Editing a nanobody against a Salinicoccus roseus minor capsid protein

The target is a minor capsid protein from Salinicoccus roseus, possibly a single domain of it: MFVESLVNHINANTDLNVSMNIRTEDSVLLRIAPSSPDPFNMDMQHSKNFSFQILTKHSNQFLAYSWIEQISQLLHGLSYSDIQDDDYNLIVLEETTSPNFVETNSSNQHIYTAIYNAEIIRK

The starting nanobody, numbered sequentially along its chain, is: QVQLVESGGGLVQAGGSLRLSCAASGFTFSTHKMHWYRQAPGKEREWVAAISDDGGITHYADSVKGRFTISRDNAKNTVYLQMNSLKPEDTAVYYCNVREFRGGRLVGDYWGQGTQVTVSA

Predicted structure:
């Protein structure tokens, strides 16, 4: 899955440990987010869009923010060929919601989020 | 000075198994994420697996997922790659890697000399 290749890229190029599984400890989560309908009707079989969300949580609020900013900076500098995936090429990656504070949960972990839209095309 | 020394490579028949080790020194191993990479002849080096500093989070390239297992022993400053169900396509020099970050920026990128894995049909 292309999203797994994206997770692997982030983990290879940061000191963070991004997971697609929800964890109770201080962590970084990447999850698929609701997206617009596939633009297939307009683009006739060529590309797909999906949205994904980064959530960071940490008992130290500066670290929760620093973590999501590191991912934002990495993804801003991303070129199409940087992602190792057997089936798809990345065409566009757009930060649709910049890093922002979500909440402090009952375990005193501060949560930040950012949302991205990825356009991919079959090789 | 950072040193990474891979071992455990060799010649094995398809379907066989090998366990690679990487002995690390010159840095605080228990606070660093570790990686395995490989490079087949005539190809670019490709990422294989990663493990978090405490071993709680692992990631794998699609080509090895379900067959390879990365692990670490922080008391021994060693990272391992258990390779099962080996295929001729797994033939490569295998490298362990550690990266050093300061304030989120890459400031060091360290590699071992590699260990050869050869998988015969």
């Amino acid at each position: 899955m292309f999203v797994e290749s994206l997770v692997n890229h982030i983990n290879a190029n940061t000191d963070l440990n991004v997971s697609m599984n929800i964890r109770t400890e201080d962590s970084v989560l990447l999850r698929i987010a609701p997206s617009s309908p596939d633009p297939f009707n307009m683009d006739m079989q060529h590309s797909k869009n999906f949205s994904f969300q980064i959530l960071t949580k940490h008992s130290n609020q500066f670290l929760a923010y620093s973590w999501i900013e590191q991912i934002s900076q990495l993804l801003h500098g991303l070129s199409y060929s940087d992602i190792q995936d057997d089936d798809y090429n990345l065409i566009v990656l757009e930060e649709t919601t910049s890093p922002n504070f979500v909440e402090t949960n009952s375990s005193n972990q501060h949560i930040y989020t950012a949302i991205y839209n990825a356009e991919i095309i079959r090789k | 000075q950072v040193q990474l020394v891979e071992s455990g490579g060799g010649l094995v028949q398809a379907g066989g198994s090998l366990r690679l080790s990487c002995a690390a020194s010159g840095f605080t191993f228990s606070t660093h994420k570790m990686h395995w990479y490989r490079q087949a002849p005539g190809k670019e080096r490709e990422w294989v697996a990663a493990i978090s500093d405490d071993g709680g989070i692992t990631h794998y390239a699609d080509s090895v997922k379900g067959r390879f297992t990365i692990s670490r022993d922080n008391a021994k400053n060693t990272v391992y790659l258990q390779m099962n169900s080996l295929k001729p396509e797994d033939t490569a020099v295998y490298y362990c890697n550690v990266r050093e970050f300061r304030g989120g920026r890459l400031v060091g990128d360290y590699w071992g000399q590699g260990t050869q894995v050869t998988v015969s049909a």

All structures and binding changes here come from computation, and none was measured at the bench.

The first mutant, D53E in the nanobody's CDR2, is predicted to bind better than the starting design. Asp53 has no steady contact with the target, whereas Glu53 hydrogen-bonds to Asn17 in a target loop. The charge is the same, so the extra methylene probably supplies the reach. This mutant becomes the baseline.

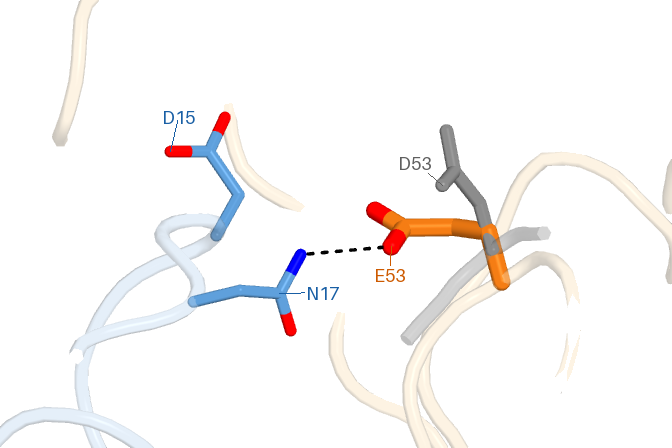
D53E beside target Asp15 and Asn17, with the old side chain in gray, the new one in orange and the target's residues in blue. Dashes in these pictures mark polar contacts in a single prediction; the description keeps to bonds found in a majority of the models.

I57A, also in CDR2, leaves predicted binding about the same. Ile57 rests against the target's Asn17 and Arg23, and alanine keeps neither contact. The binder's His59 also loses its hydrogen bonds to the target, and its Lys33 comes away from target Leu16. The contacts don't explain why these losses cost so little. The baseline keeps Ile57.

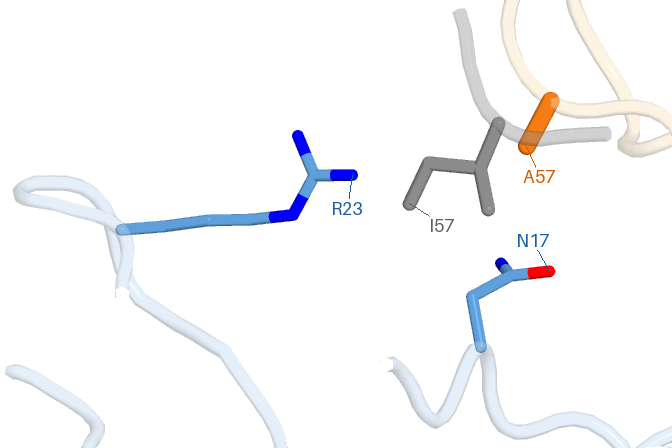
I57A with target residues Asn17 and Arg23.

In CDR3, F101S is predicted to impair binding. Phe101 lies across the target's Asn13, Thr14 and Asp15, where a helix runs into a loop. Serine trades that coverage for a hydrogen bond to Asp15. Although the binder's Tyr37, Trp47 and His59 gain contacts with the helix, these apparently cannot make up for the missing ring.

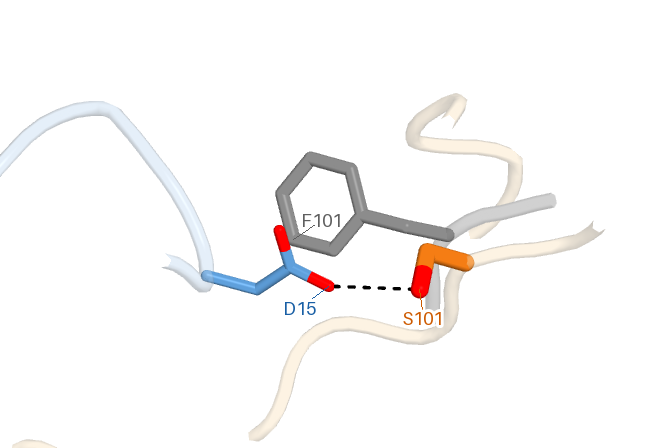
F101S near target Asp15, with the old binder laid onto the new pose.

The charge reversal E53R is expected to reduce affinity. Arg53 finds no steady partner, so the hydrogen bond to target Asn17 goes. The binder's Trp47 and His59 gain some packing, but His59 loses its bond to the backbone of target Val18. Length alone is evidently not enough at position 53.

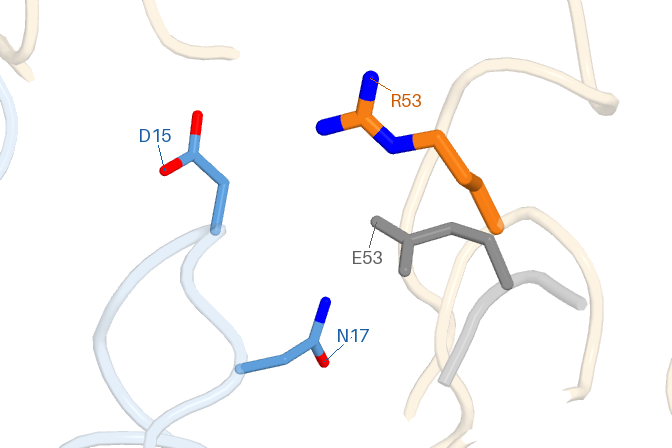
E53R alongside the target's Asp15 and Asn17.

With F101K, the nanobody is predicted to bind far worse, and no reliable bound arrangement emerges. Lysine could in principle pair with the target's Asp15, but its flexible chain is probably a poor substitute for a flat ring spread over Asn13 to Asp15.

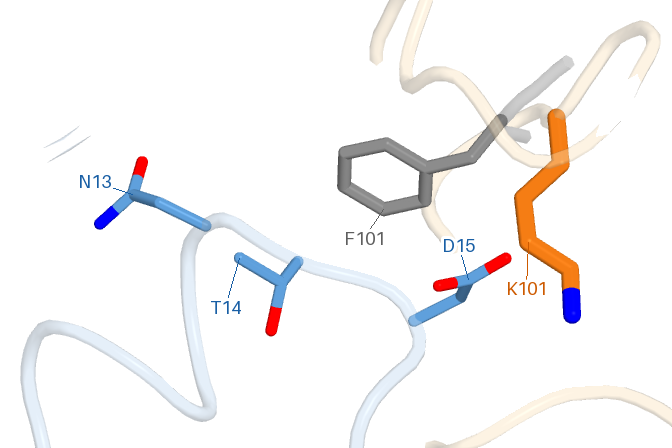
F101K laid onto the baseline's pose, with target Asn13, Thr14 and Asp15.

The E53N mutant is predicted to bind more weakly. Asn53 makes no lasting contact where glutamate bonded to target Asn17, and the binder's Lys33 stops packing on target Leu16. Asparagine is about as short as the original aspartate, which supports the idea that reach matters here.

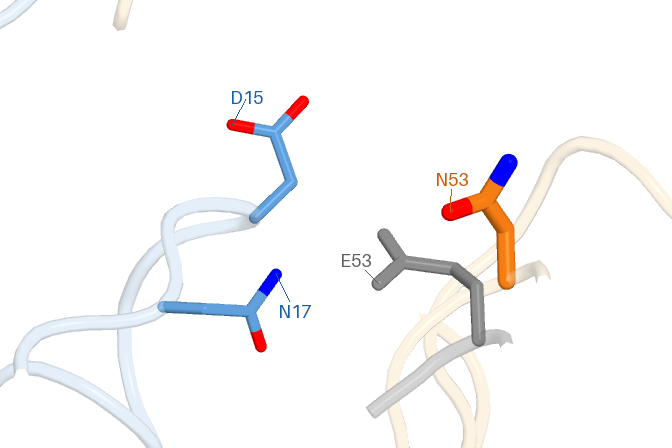
E53N shown with Asp15 and Asn17 of the target.

F101Q is predicted to impair binding severely, leaving the nanobody's placement uncertain. Glutamine might seem a natural match for the target's polar Asn13, Thr14 and Asp15. Polar residues also present carbon atoms and flat peptide groups, however, and an aromatic ring may cover those better.

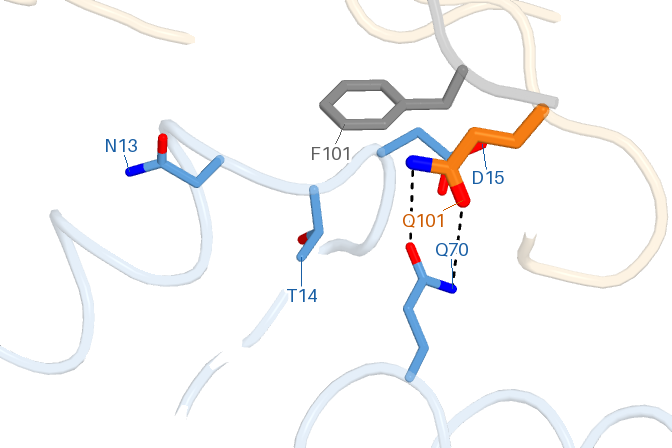
F101Q with target Asn13, Thr14, Asp15 and Gln70.

In CDR1, K33M is expected to reduce affinity sharply. Lys33 hydrogen-bonds to the target backbone at Asn11, Thr14 and Leu16, and packs against Asp15 and Leu16. Its ammonium group suits the carbonyl oxygens exposed where the helix ends. Methionine has a similar shape but cannot donate these bonds, a likely reason the mutant has no convincing bound pose.

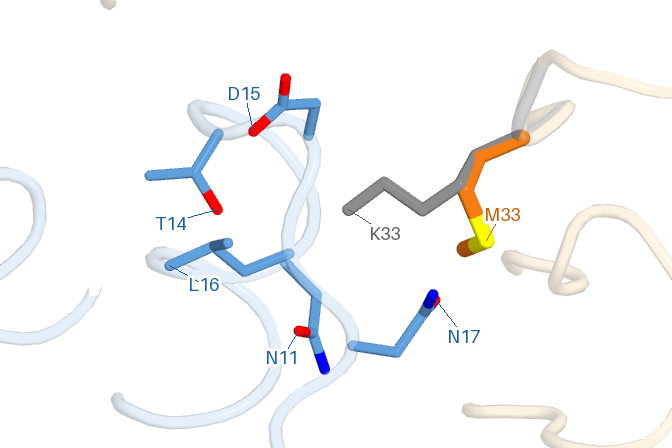
K33M laid onto the baseline's pose, among target Asn11, Thr14, Asp15, Leu16 and Asn17.

F101L is predicted to bind much more weakly, with no dependable model of the complex. Leucine is hydrophobic but branched, so Phe101's fit over target Asn13 to Asp15 seems to depend on the ring's size and flatness. Why serine is less damaging than leucine, lysine or glutamine is unclear from the contacts.

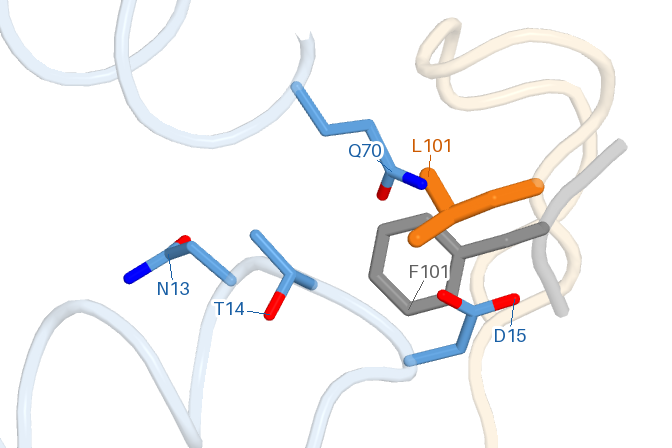
F101L next to the target's Asn13, Thr14, Asp15 and Gln70.

For E53Y, binding is predicted to be far worse. The edit removes the carboxylate that bonds to target Asn17, and the nanobody no longer docks with any certainty. A rigid, bulky ring may be hard to accommodate beside this loop, though there is no trustworthy pose to confirm that.

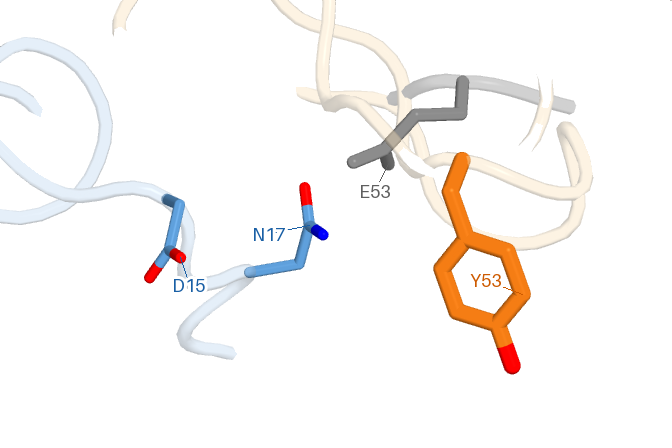
E53Y near target Asp15 and Asn17.

The CDR3 edit R99Y is predicted to impair binding heavily. Arg99 hydrogen-bonds to the backbone of Ala12, near the end of the target helix, while the mutant yields no credible binding arrangement. Tyrosine gives up both positive charge and flexibility, and either could matter there.

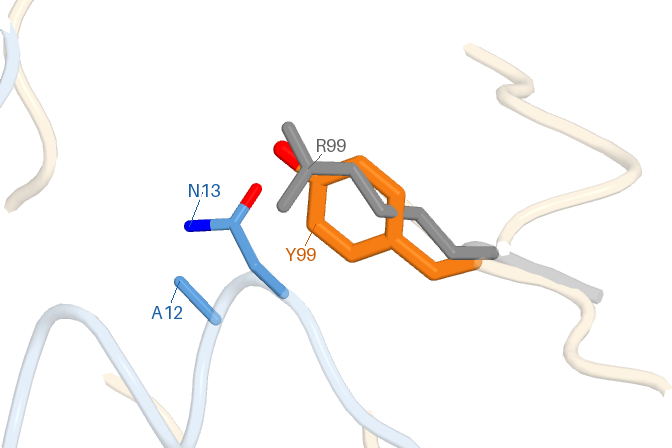
R99Y laid onto the baseline's pose, with target Ala12 and Asn13.

Further along CDR3, R105Y makes no appreciable difference to predicted binding. Arg105 has no steady target contact and tyrosine only grazes the target's Gln73, so this position seems peripheral. The baseline, still carrying only D53E, stays as it is.

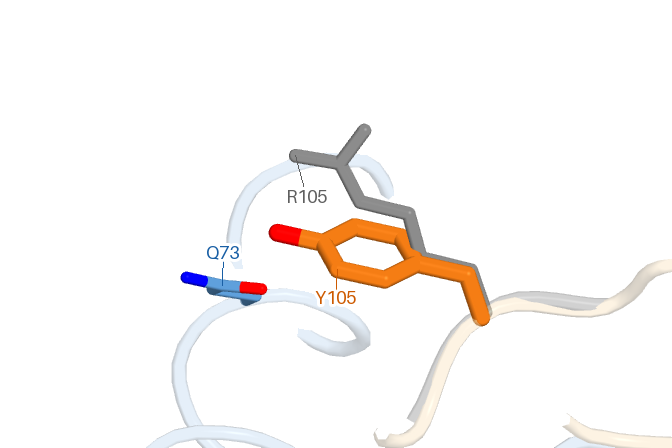
R105Y with the target's Gln73.

R99K is predicted to improve binding. Lysine gives up arginine's hydrogen bond to the backbone of target Ala12 and only brushes that residue, while the binder's framework Trp47 now packs against it. A slimmer side chain with the same charge may let the helix settle better. The loss of that hydrogen bond alone is therefore unlikely to explain the R99Y result. R99K joins D53E in the baseline.

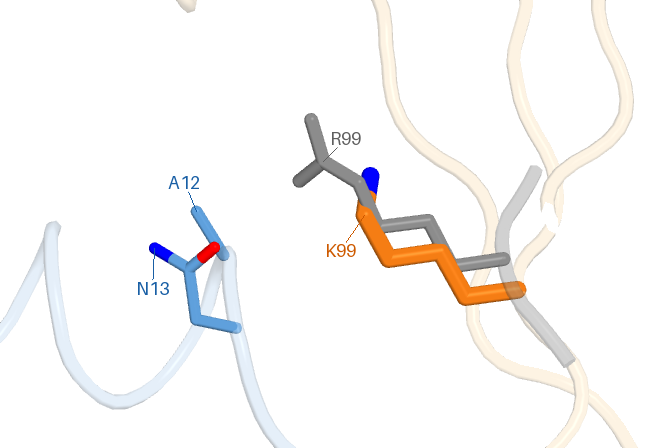
R99K beside target Ala12 and Asn13.

The CDR2 mutant H59N is predicted to bind much more tightly. Like histidine, Asn59 hydrogen-bonds to and packs against the target's Asn11, but it drops the bond to the Val18 backbone. Elsewhere, the binder's Ser52 gains packing on target Asn17, and its Asp62 comes near the like-charged target Asp86. The compact amide may fit the helix better, though these contacts don't account for so large a gain. The edit is carried into the baseline.

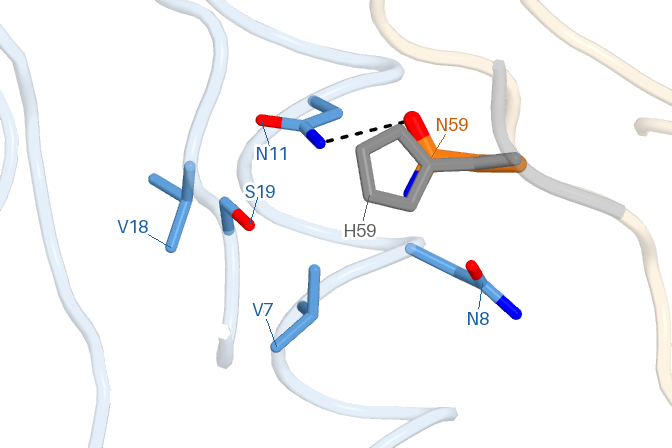
H59N with target Val7, Asn8, Asn11, Val18 and Ser19.

With S52A, in CDR2, predicted affinity is essentially unchanged. Alanine sits against target Asn17 just as serine does, which suggests that the hydroxyl adds little. The baseline retains Ser52.

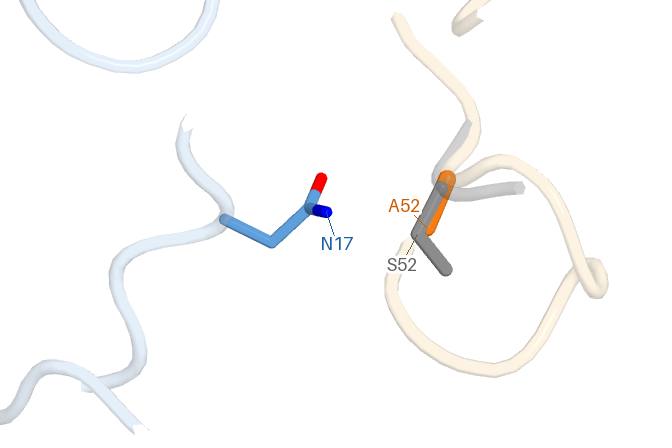
S52A against the target's Asn17.

K33Q is predicted to bind far worse, and the nanobody's position becomes uncertain. In the baseline, Lys33 still bonds to the target backbone at Asn11, Thr14 and Leu16, and packs on Asp15 and Asn17. Glutamine can donate hydrogen bonds but is shorter and neutral. Together with K33M, this suggests that the site needs a positive charge at the tip of a long side chain.

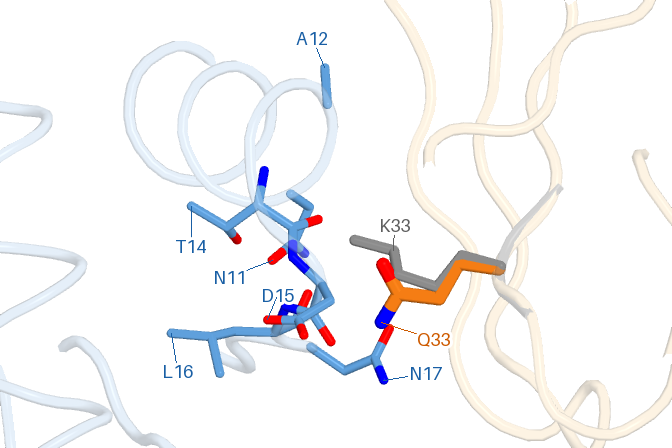
K33Q laid onto the baseline's pose, with target Asn11, Ala12, Thr14, Asp15, Leu16 and Asn17.

The best design combines D53E, R99K and H59N. It has a confidently modelled interface and is predicted to bind far better than the starting nanobody: QVQLVESGGGLVQAGGSLRLSCAASGFTFSTHKMHWYRQAPGKEREWVAAISEDGGITNYADSVKGRFTISRDNAKNTVYLQMNSLKPEDTAVYYCNVKEFRGGRLVGDYWGQGTQVTVSA

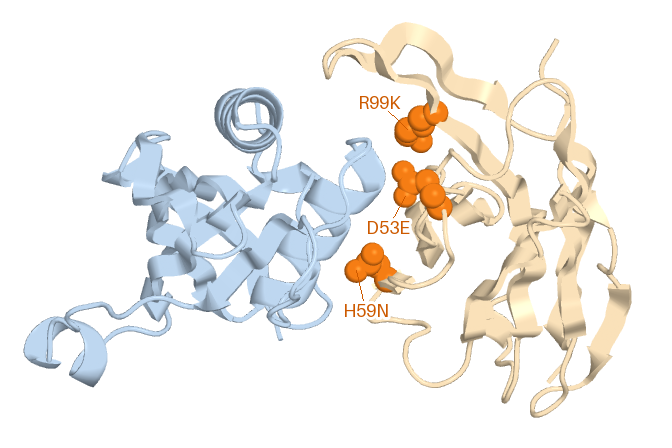
The whole final complex, with the target in pale blue, the binder in pale orange and the side chains that differ from the start as orange spheres.

On this target, the predictions favor a binder that grips the helix around Asn8 to Asn13 and the following loop through Asn17. The binder's Lys33 and Phe101 appear to anchor it, one offering a charged tip to backbone carbonyls and the other a flat ring over Asn13 to Asp15. Around them, the favored choices are glutamate at 53 to reach target Asn17, a compact asparagine at 59 against target Asn11, and lysine at 99 near target Ala12. Positions 52 and 57 tolerate alanine, and 105 tolerates tyrosine.

The binder's framework also takes part: Trp47 packs on target Asn8 and Ala12, the Tyr60 backbone bonds to Asn8, and Lys65 forms a salt bridge with Glu4. In CDR1, His35 touches target Ala12. None of these was edited, so their importance is untested. The same goes for the binder's Asp62, which remains close to the target's acidic Asp85 to Asp87.

The predictions argue against neutral replacements for Lys33, nonaromatic replacements for Phe101, tyrosine at 53 or 99, and exchanging Glu53 for a shorter or positively charged residue. They also caution against judging an edit by hydrogen bonds alone, since R99K and H59N each give one up and are still predicted to improve binding.